Substitutions in a nanobody against an XRE-family transcriptional regulator

The surface this nanobody covered lay mostly in the C-terminal part of its target, where a loop bearing proline and isoleucine ran into a helix. The target was an XRE-family helix-turn-helix DNA-binding regulator from Oceanospirillaceae. All structures and binding effects here were estimated by computation, and experiments would be needed to confirm them.

Target sequence: MGMSISVSEKIRAIRDSEGMGRKAFADKLGISQRTLESIENKGTDPSSSILKAICKGYPAYTFWLTLDTVNPEIGQISPELKETASEYGKTGTDTE

Starting nanobody: EVQLVESGGGLVQAGGSLRLSCVASGITVRDATIAWYRQPPGNERDWVATIIEDLTFYADSVKGRFTVSRDNAKNTLYLQMNSLEPEDTATYYCWDVNNLIWGQGTLVTVSS

Structure prediction before any mutation:
Amino acid sequence: MGMSISVSEKIRAIRDSEGMGRKAFADKLGISQRTLESIENKGTDPSSSILKAICKGYPAYTFWLTLDTVNPEIGQISPELKETASEYGKTGTDTE
Amino acid sequence: EVQLVESGGGLVQAGGSLRLSCVASGITVRDATIAWYRQPPGNERDWVATIIEDLTFYADSVKGRFTVSRDNAKNTLYLQMNSLEPEDTATYYCWDVNNLIWGQGTLVTVSS
């Protein structure tokens, strides 16, 4: 049984995985920096319009953010999978 | 309009190699999420590999033998297939994940 982190924690993780500060992230997505701060720092649930903005700006995280799943076959990833894949970037399967 | 055209298939003996090409138009390969699938005769399509940004993912059955790469200047994706086995016999397709566009496919036959 998998336990998910909150939507607010996932939003911070996406921003961190993309190497962006809050202002840059909010500006790219067309959302208020103060709203993003409330979501990340206070755990405020994002509105549906905020979730849509994030999914439109970063579509690769849509399944993970909303459904707690990944599917790399169709390019749906998580920050953890992106980190692991980057370390393995040369296909990682040459040995044995 | 978005089009993907595969080529490079053919007949090869087990242990051999082939490189497949997927030439794209209407999209930029650098920015696209593109997958390779294959359909063995009489079977469903199976996922082979996906490239997104600089990340590549492979089905377990092809890891270490197949490599995806791209040439952005030619707007082309490649699938290098080494150490081919008869079980790799299939029609190979590239698929633009975001636009839901399939190529026409290229047949690879691996003889024992």

Numbering ran sequentially along each chain, without an antibody scheme. Initially, the nanobody's framework Trp47 and CDR2 Thr50 rested on target Glu73, and its CDR3 Trp95 and Val97 on Ile74. From CDR2, Ile52 met target Gly75, Leu55 lay along the helix, and Phe57 bridged loop and helix. Each mutant was compared with the parent sequence, the best design up to then. Substitutions always refer to the nanobody.

1. The CDR1 substitution p.Thr33Tyr was predicted to bind far more weakly. Threonine had only grazed target Ile74 and Gly75, and with tyrosine the complex could not be modelled with confidence. A lightly touching residue may still have little room around it, and the ring probably needed more.

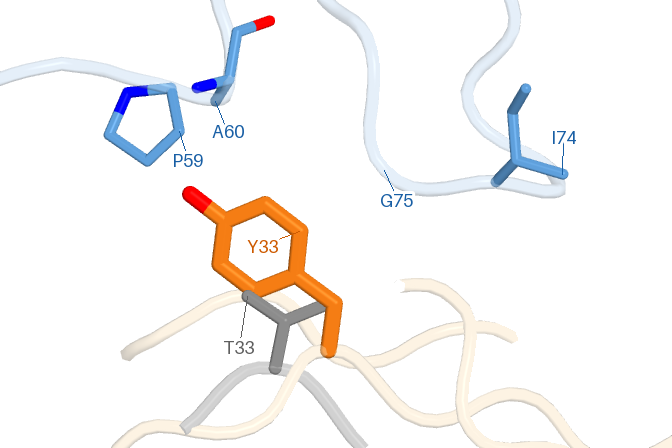
The p.Thr33Tyr site near target Pro59, Ala60, Ile74 and Gly75, with the old side chain gray, the new one orange and target residues blue. Throughout, dashed lines are the polar contacts of just the one model drawn; the description keeps to bonds found in a majority of the models.

2. With p.Tyr58Glu/p.Val97Ala, in CDR2 and CDR3, predicted binding was essentially unchanged. Nanobody Tyr58 had lacked a steady partner, glutamate merely brushed target Ser86, and alanine still met Ile74 as valine had. The nanobody shifted, its Tyr37 and Thr50 gaining hydrogen bonds to target Glu73 and the Pro72 backbone, respectively. The parent sequence stayed.

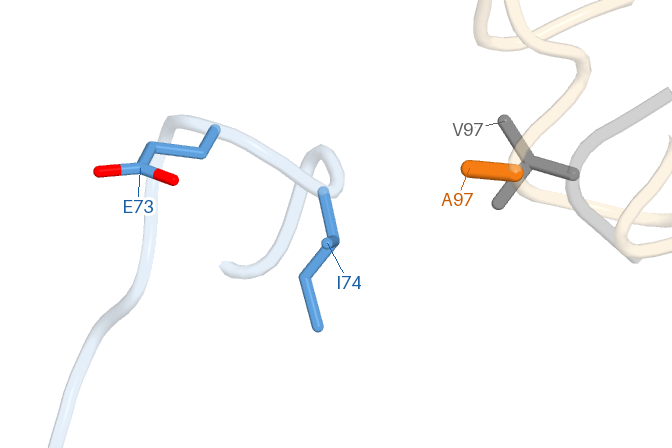
The p.Val97Ala site with target Glu73 and Ile74.

3. The pair p.Thr33Trp/p.Phe57Leu, in CDR1 and CDR2, gave a large predicted loss. Phe57 had nestled against target Pro72, Ile77, Leu81 and Ala85, a nonpolar patch, and the mutant had no reliable placement. Tryptophan might have crowded the loop as tyrosine seemed to, but this comparison could not separate the substitutions.

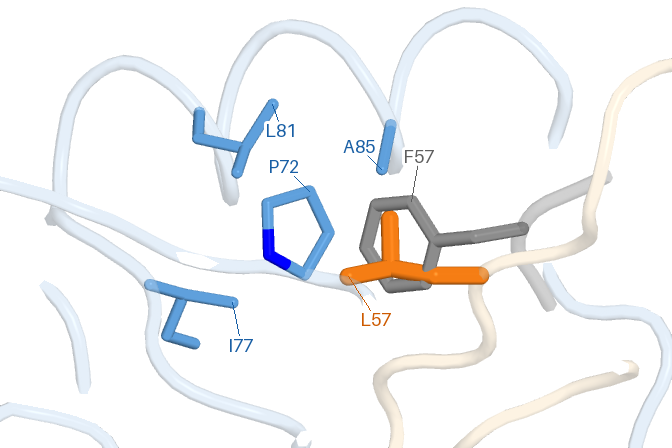
The p.Phe57Leu site with target Pro72, Ile77, Leu81 and Ala85.

4. For p.Thr33Ile/p.Phe57Tyr, computed binding went down sharply. Again no dependable arrangement emerged. Isoleucine added bulk beside the target loop, while tyrosine brought a hydroxyl to the greasy patch that had held phenylalanine. Either could have been responsible.

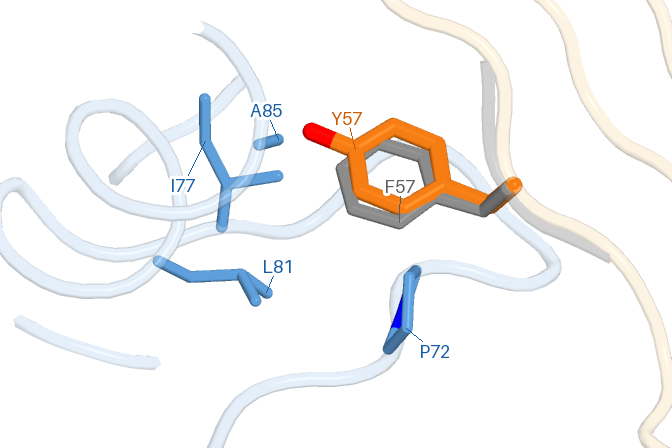
The p.Phe57Tyr mutant laid onto the parent's pose, with target Pro72, Ile77, Leu81 and Ala85.

5. On its own, p.Phe57Asp ranked far lower. The binding geometry became uncertain once the ring against target Pro72, Ile77, Leu81 and Ala85 was gone. A short carboxylate covers little nonpolar surface and is costly to pull out of water, which plausibly explained the result.

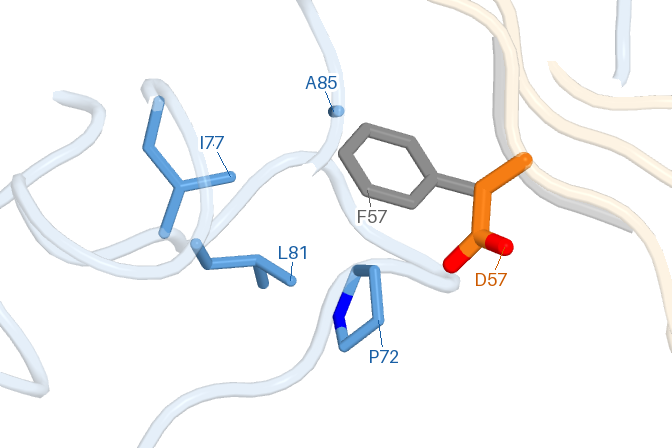
The p.Phe57Asp mutant laid onto the parent's pose, with target Pro72, Ile77, Leu81 and Ala85.

6. The CDR2 pair p.Glu53Gln/p.Tyr58Phe was predicted to bind more tightly. Glu53 had made only glancing contact with target Lys82, whereas glutamine, in a shifted pose, hydrogen-bonded to both Lys82 and Glu18. An amide can donate to an acid and accept from a lysine, while glutamate would repel the acid. Phe58 just reached target Thr91. The contacts pointed to glutamine, though it was not isolated, and this mutant became the parent sequence.

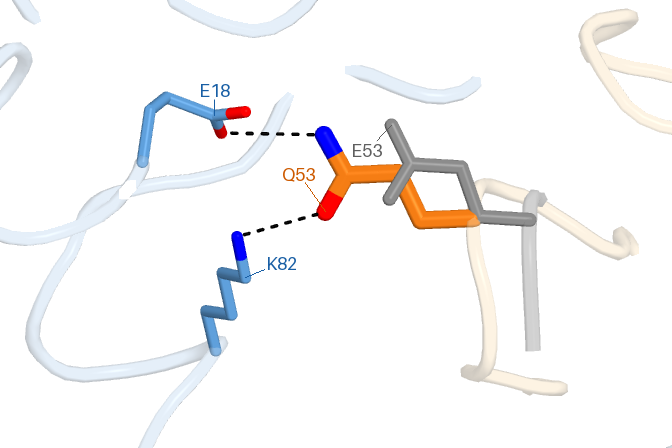
The p.Glu53Gln site with target Glu18 and Lys82.

7. Predicted binding was greatly reduced by p.Thr50His in CDR2. Threonine had leaned on target Glu73 and hydrogen-bonded to its backbone, but histidine left the nanobody without a well-defined position. The ring was presumably too large for so close an approach to the main chain.

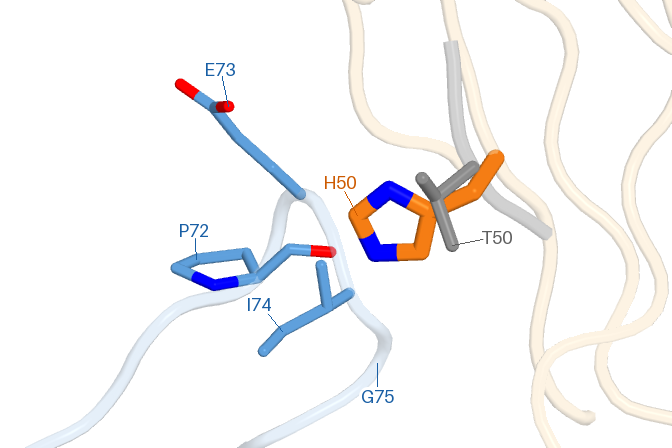
The p.Thr50His mutant laid onto the parent's pose, with target Pro72, Glu73, Ile74 and Gly75.

8. The mutant p.Phe57Asp/p.Asn98Thr ranked far below the parent sequence. Phe57 had covered the nonpolar patch and CDR3 Asn98 had rested on target Pro59; now no credible complex was found. Aspartate alone had done as much on the earlier parent, so little could be learned about threonine.

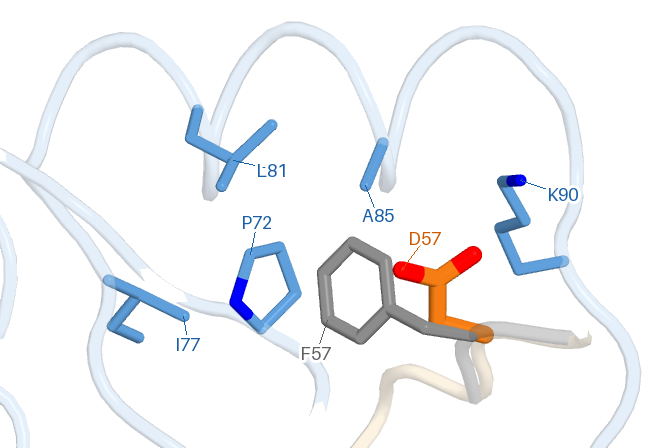
The p.Phe57Asp site in the mutant laid onto the parent's pose, with target Pro72, Ile77, Leu81, Ala85 and Lys90.

9. Combining p.Thr50His/p.Thr56Asp in CDR2 produced a steep predicted loss. The two threonines had hydrogen-bonded to the target backbone, at Glu73 and Thr91 respectively, and the mutant could not be placed reliably. Histidine was sufficient for that, leaving the effect of aspartate unknown.

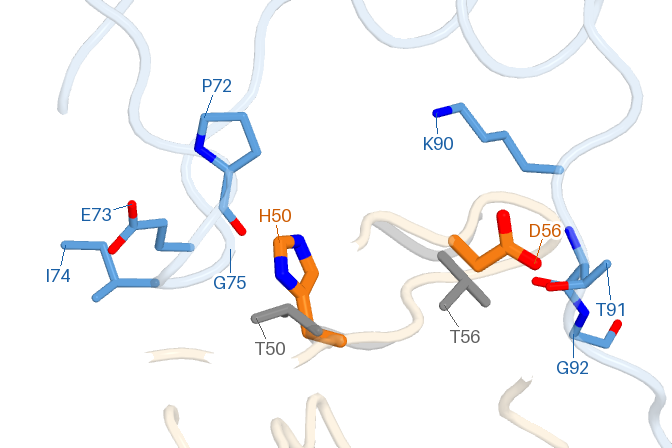
The p.Thr50His/p.Thr56Asp mutant laid onto the parent's pose, with target Pro72 to Gly75 and Lys90 to Gly92.

10. With p.Arg30Trp/p.Gln53Gly, computed binding went down. At CDR1 position 30, neither side chain held a steady contact. Glycine gave up the hydrogen bonds to target Glu18 and Lys82 and only skimmed Tyr88 as the pose moved. Losing that polar bridge was the likelier cause, although both positions had changed.

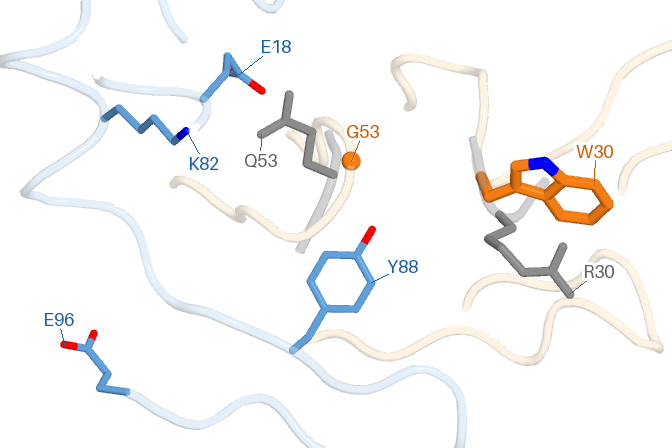
The p.Arg30Trp/p.Gln53Gly sites with target Glu18, Lys82, Tyr88 and Glu96.

11. The CDR2 substitution p.Thr56Lys left predicted binding about the same. The hydrogen bond to the backbone of target Thr91 disappeared, and lysine lightly touched Gly92 and Asp94 in a shifted pose. That bond was apparently dispensable, and a positive charge near the acidic tail offered no net advantage. The parent sequence was kept.

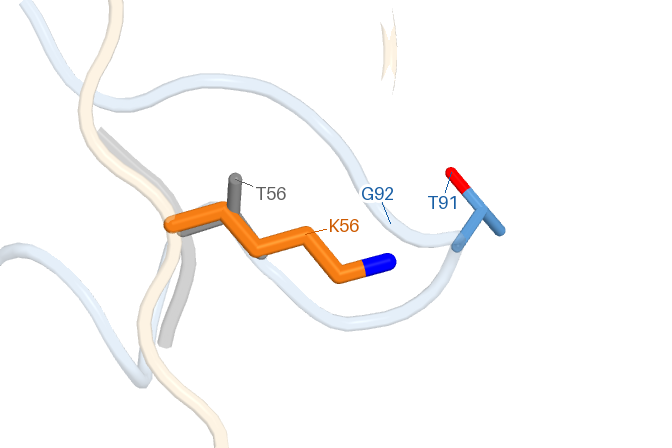
The p.Thr56Lys site with target Thr91 and Gly92.

12. The pair p.Thr33Leu/p.Thr50Ser was predicted to bind more weakly. Where Thr33 had grazed target Gly75, leucine settled against Pro59 and Ala60, so a larger residue could be accommodated here, at least alongside serine. Ser50 hydrogen-bonded to the Pro72 backbone in place of threonine's contacts with Glu73. Nanobody Tyr37 picked up the Glu73 backbone, and Ile52 met Pro72. These new contacts did not explain the loss.

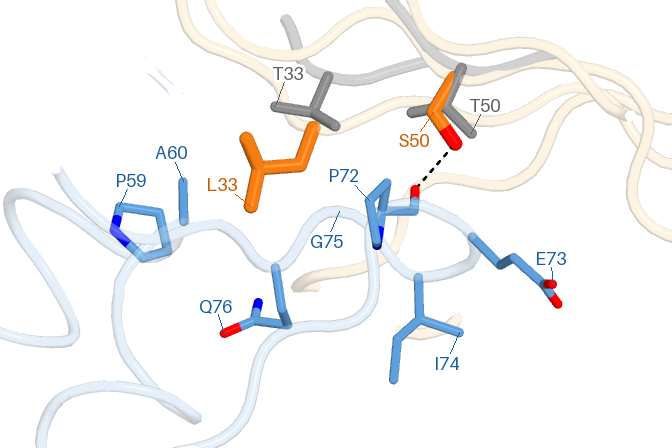
The p.Thr33Leu/p.Thr50Ser sites with target Pro59, Ala60 and Pro72 to Gln76.

13. Predicted binding was reduced by p.Gln53Asn. Asparagine kept the amide but, one methylene shorter, held neither target Glu18 nor Lys82, suggesting that reach mattered as well as chemistry. Nanobody Thr50 also stopped resting on Glu73. New hydrogen bonds from Tyr37 and Thr50 to the target loop's backbone did not compensate.

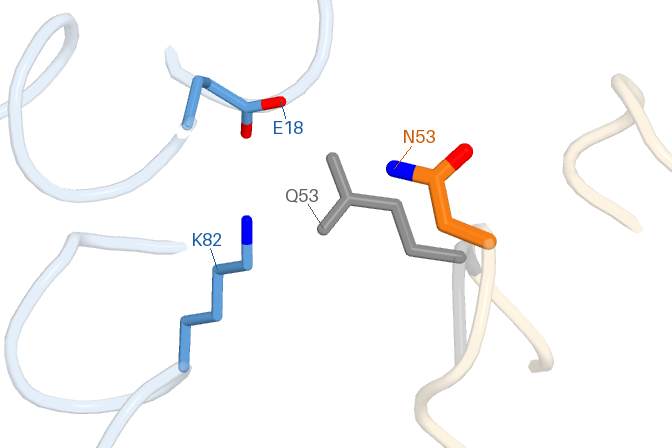
The p.Gln53Asn site with target Glu18 and Lys82.

14. Taken alone, p.Phe57Leu ranked about level with the parent sequence, which stayed. Leucine kept target Pro72 and Ile77 and added Gly75, but let go of Leu81 and Ala85. As the pose shifted, nanobody Gln53 lost both hydrogen bonds, while Tyr37, Trp47 and Leu55 gained contacts with target Glu73, Pro72 and Ile77, respectively. An aliphatic residue thus seemed acceptable, casting suspicion on Trp33 in mutant 3, albeit with a different parent.

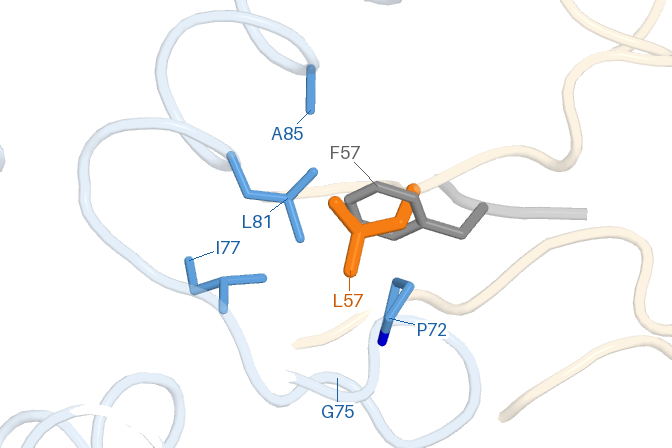
The p.Phe57Leu site with target Pro72, Gly75, Ile77, Leu81 and Ala85.

15. In CDR3, p.Trp95Lys brought a large predicted loss. Tryptophan had lain against target Ile74, and lysine found no steady partner. Nanobody Gln53 also lost its hydrogen bonds and Leu55 its contact with Ala85, despite new contacts between Tyr37 and target Glu73. The broad ring probably both shielded the isoleucine and helped orient the nanobody.

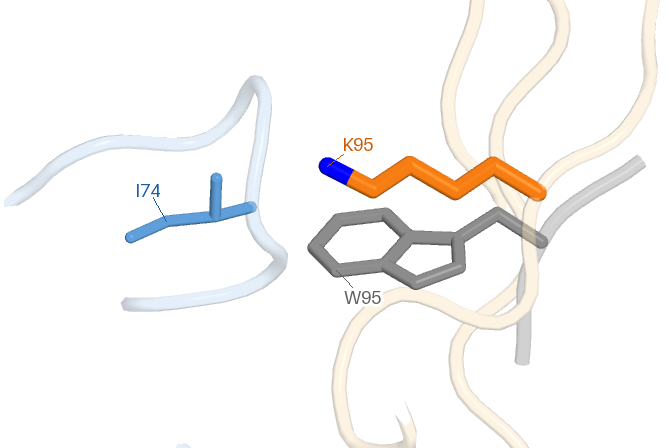
The p.Trp95Lys site with target Ile74.

16. With p.Leu55Ala in CDR2, predicted binding was improved. Leucine had touched Lys82, Ala85 and Ser86 on the target helix, and alanine kept only Lys82. Nanobody Thr50 left Glu73 to hydrogen-bond with the Pro72 backbone, Tyr37 took up the Glu73 backbone, and Trp47 met Pro72. Less bulk may have let the nanobody seat better, though similar loop bonds had appeared in lower-ranked mutants. This became the parent sequence.

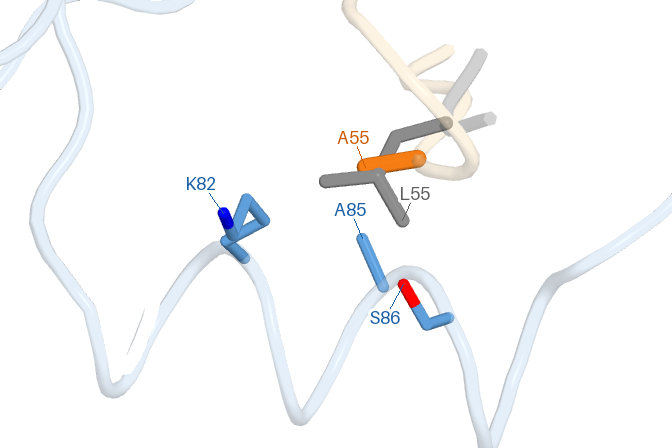
The p.Leu55Ala site with target Lys82, Ala85 and Ser86.

17. The CDR2 pair p.Ile52Tyr/p.Thr56Ile gave a predicted gain. Ile52 had by now been resting on target Ile77. Tyrosine kept that contact, added Ala60 and Lys82, and hydrogen-bonded to Glu18, its ring and hydroxyl suiting a nonpolar site with a charged rim. Ile56, like threonine before it, only brushed target Ala85, Gly89 and Lys90. Tyrosine was therefore the probable contributor, though untested alone, and both substitutions entered the parent sequence.

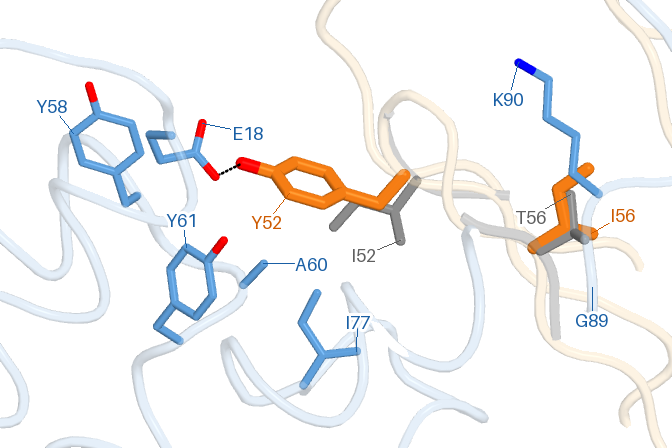
The p.Ile52Tyr/p.Thr56Ile sites with target Glu18, Tyr58, Ala60, Tyr61, Ile77, Gly89 and Lys90.

18. For p.Asp54Asn/p.Asn98Asp, in CDR2 and CDR3, computed binding was effectively unchanged. Asp54 had sat near the like charge of target Asp94, while neutral asparagine lay against Glu87. Position 98 rested on target Pro59 either way. Relieving the repulsion either mattered little or was offset by the other substitution, and the parent sequence stayed.

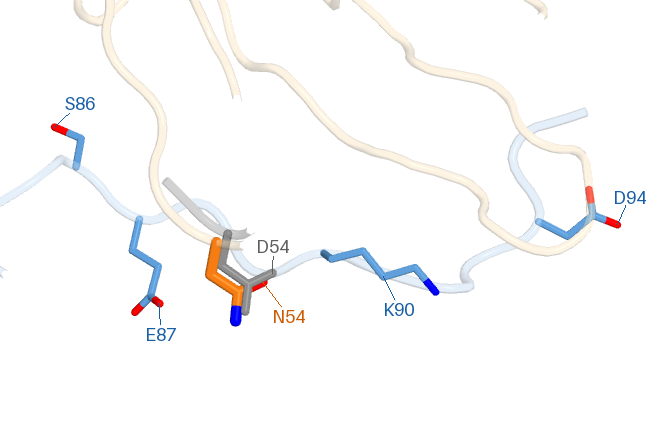
The p.Asp54Asn site with target Ser86, Glu87, Lys90 and Asp94.

The best design overall was mutant 17, carrying p.Ile52Tyr/p.Glu53Gln/p.Leu55Ala/p.Thr56Ile/p.Tyr58Phe, all in CDR2. It ranked far higher than the start, and its interface was predicted with confidence.

Final nanobody: EVQLVESGGGLVQAGGSLRLSCVASGITVRDATIAWYRQPPGNERDWVATIYQDAIFFADSVKGRFTVSRDNAKNTLYLQMNSLEPEDTATYYCWDVNNLIWGQGTLVTVSS

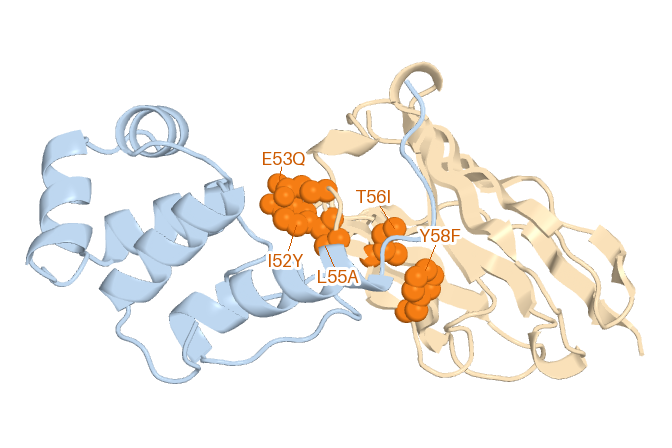
The final complex, with the target pale blue, the nanobody pale orange and side chains differing from the start as orange spheres.

In that model, framework Arg70 formed a salt bridge with target Asp94 and, with nanobody Asp71 and Asn72, hydrogen-bonded to target Thr95. No substitution tested these tail contacts directly.

What the predictions favored, then, was nonpolar cover at two places: phenylalanine or leucine at nanobody position 57 against the patch around target Pro72 and Ile77, and tryptophan at 95 against Ile74. Beside these, they favored neutral hydrogen-bonding side chains long enough to reach the charged rim, with Gln53 spanning target Glu18 and Lys82, and Tyr52 reaching Glu18 while covering Ala60 and Ile77. Small residues were preferred where the nanobody met the loop and helix: threonine at 33 and 50, and alanine at 55. Positions 54, 56, 58, 97 and 98 appeared more tolerant, mostly on evidence from paired substitutions. The predictions argued against aromatic rings at 33, histidine at 50, a shortened side chain at 53, and charged replacements such as aspartate at 57 or lysine at 95.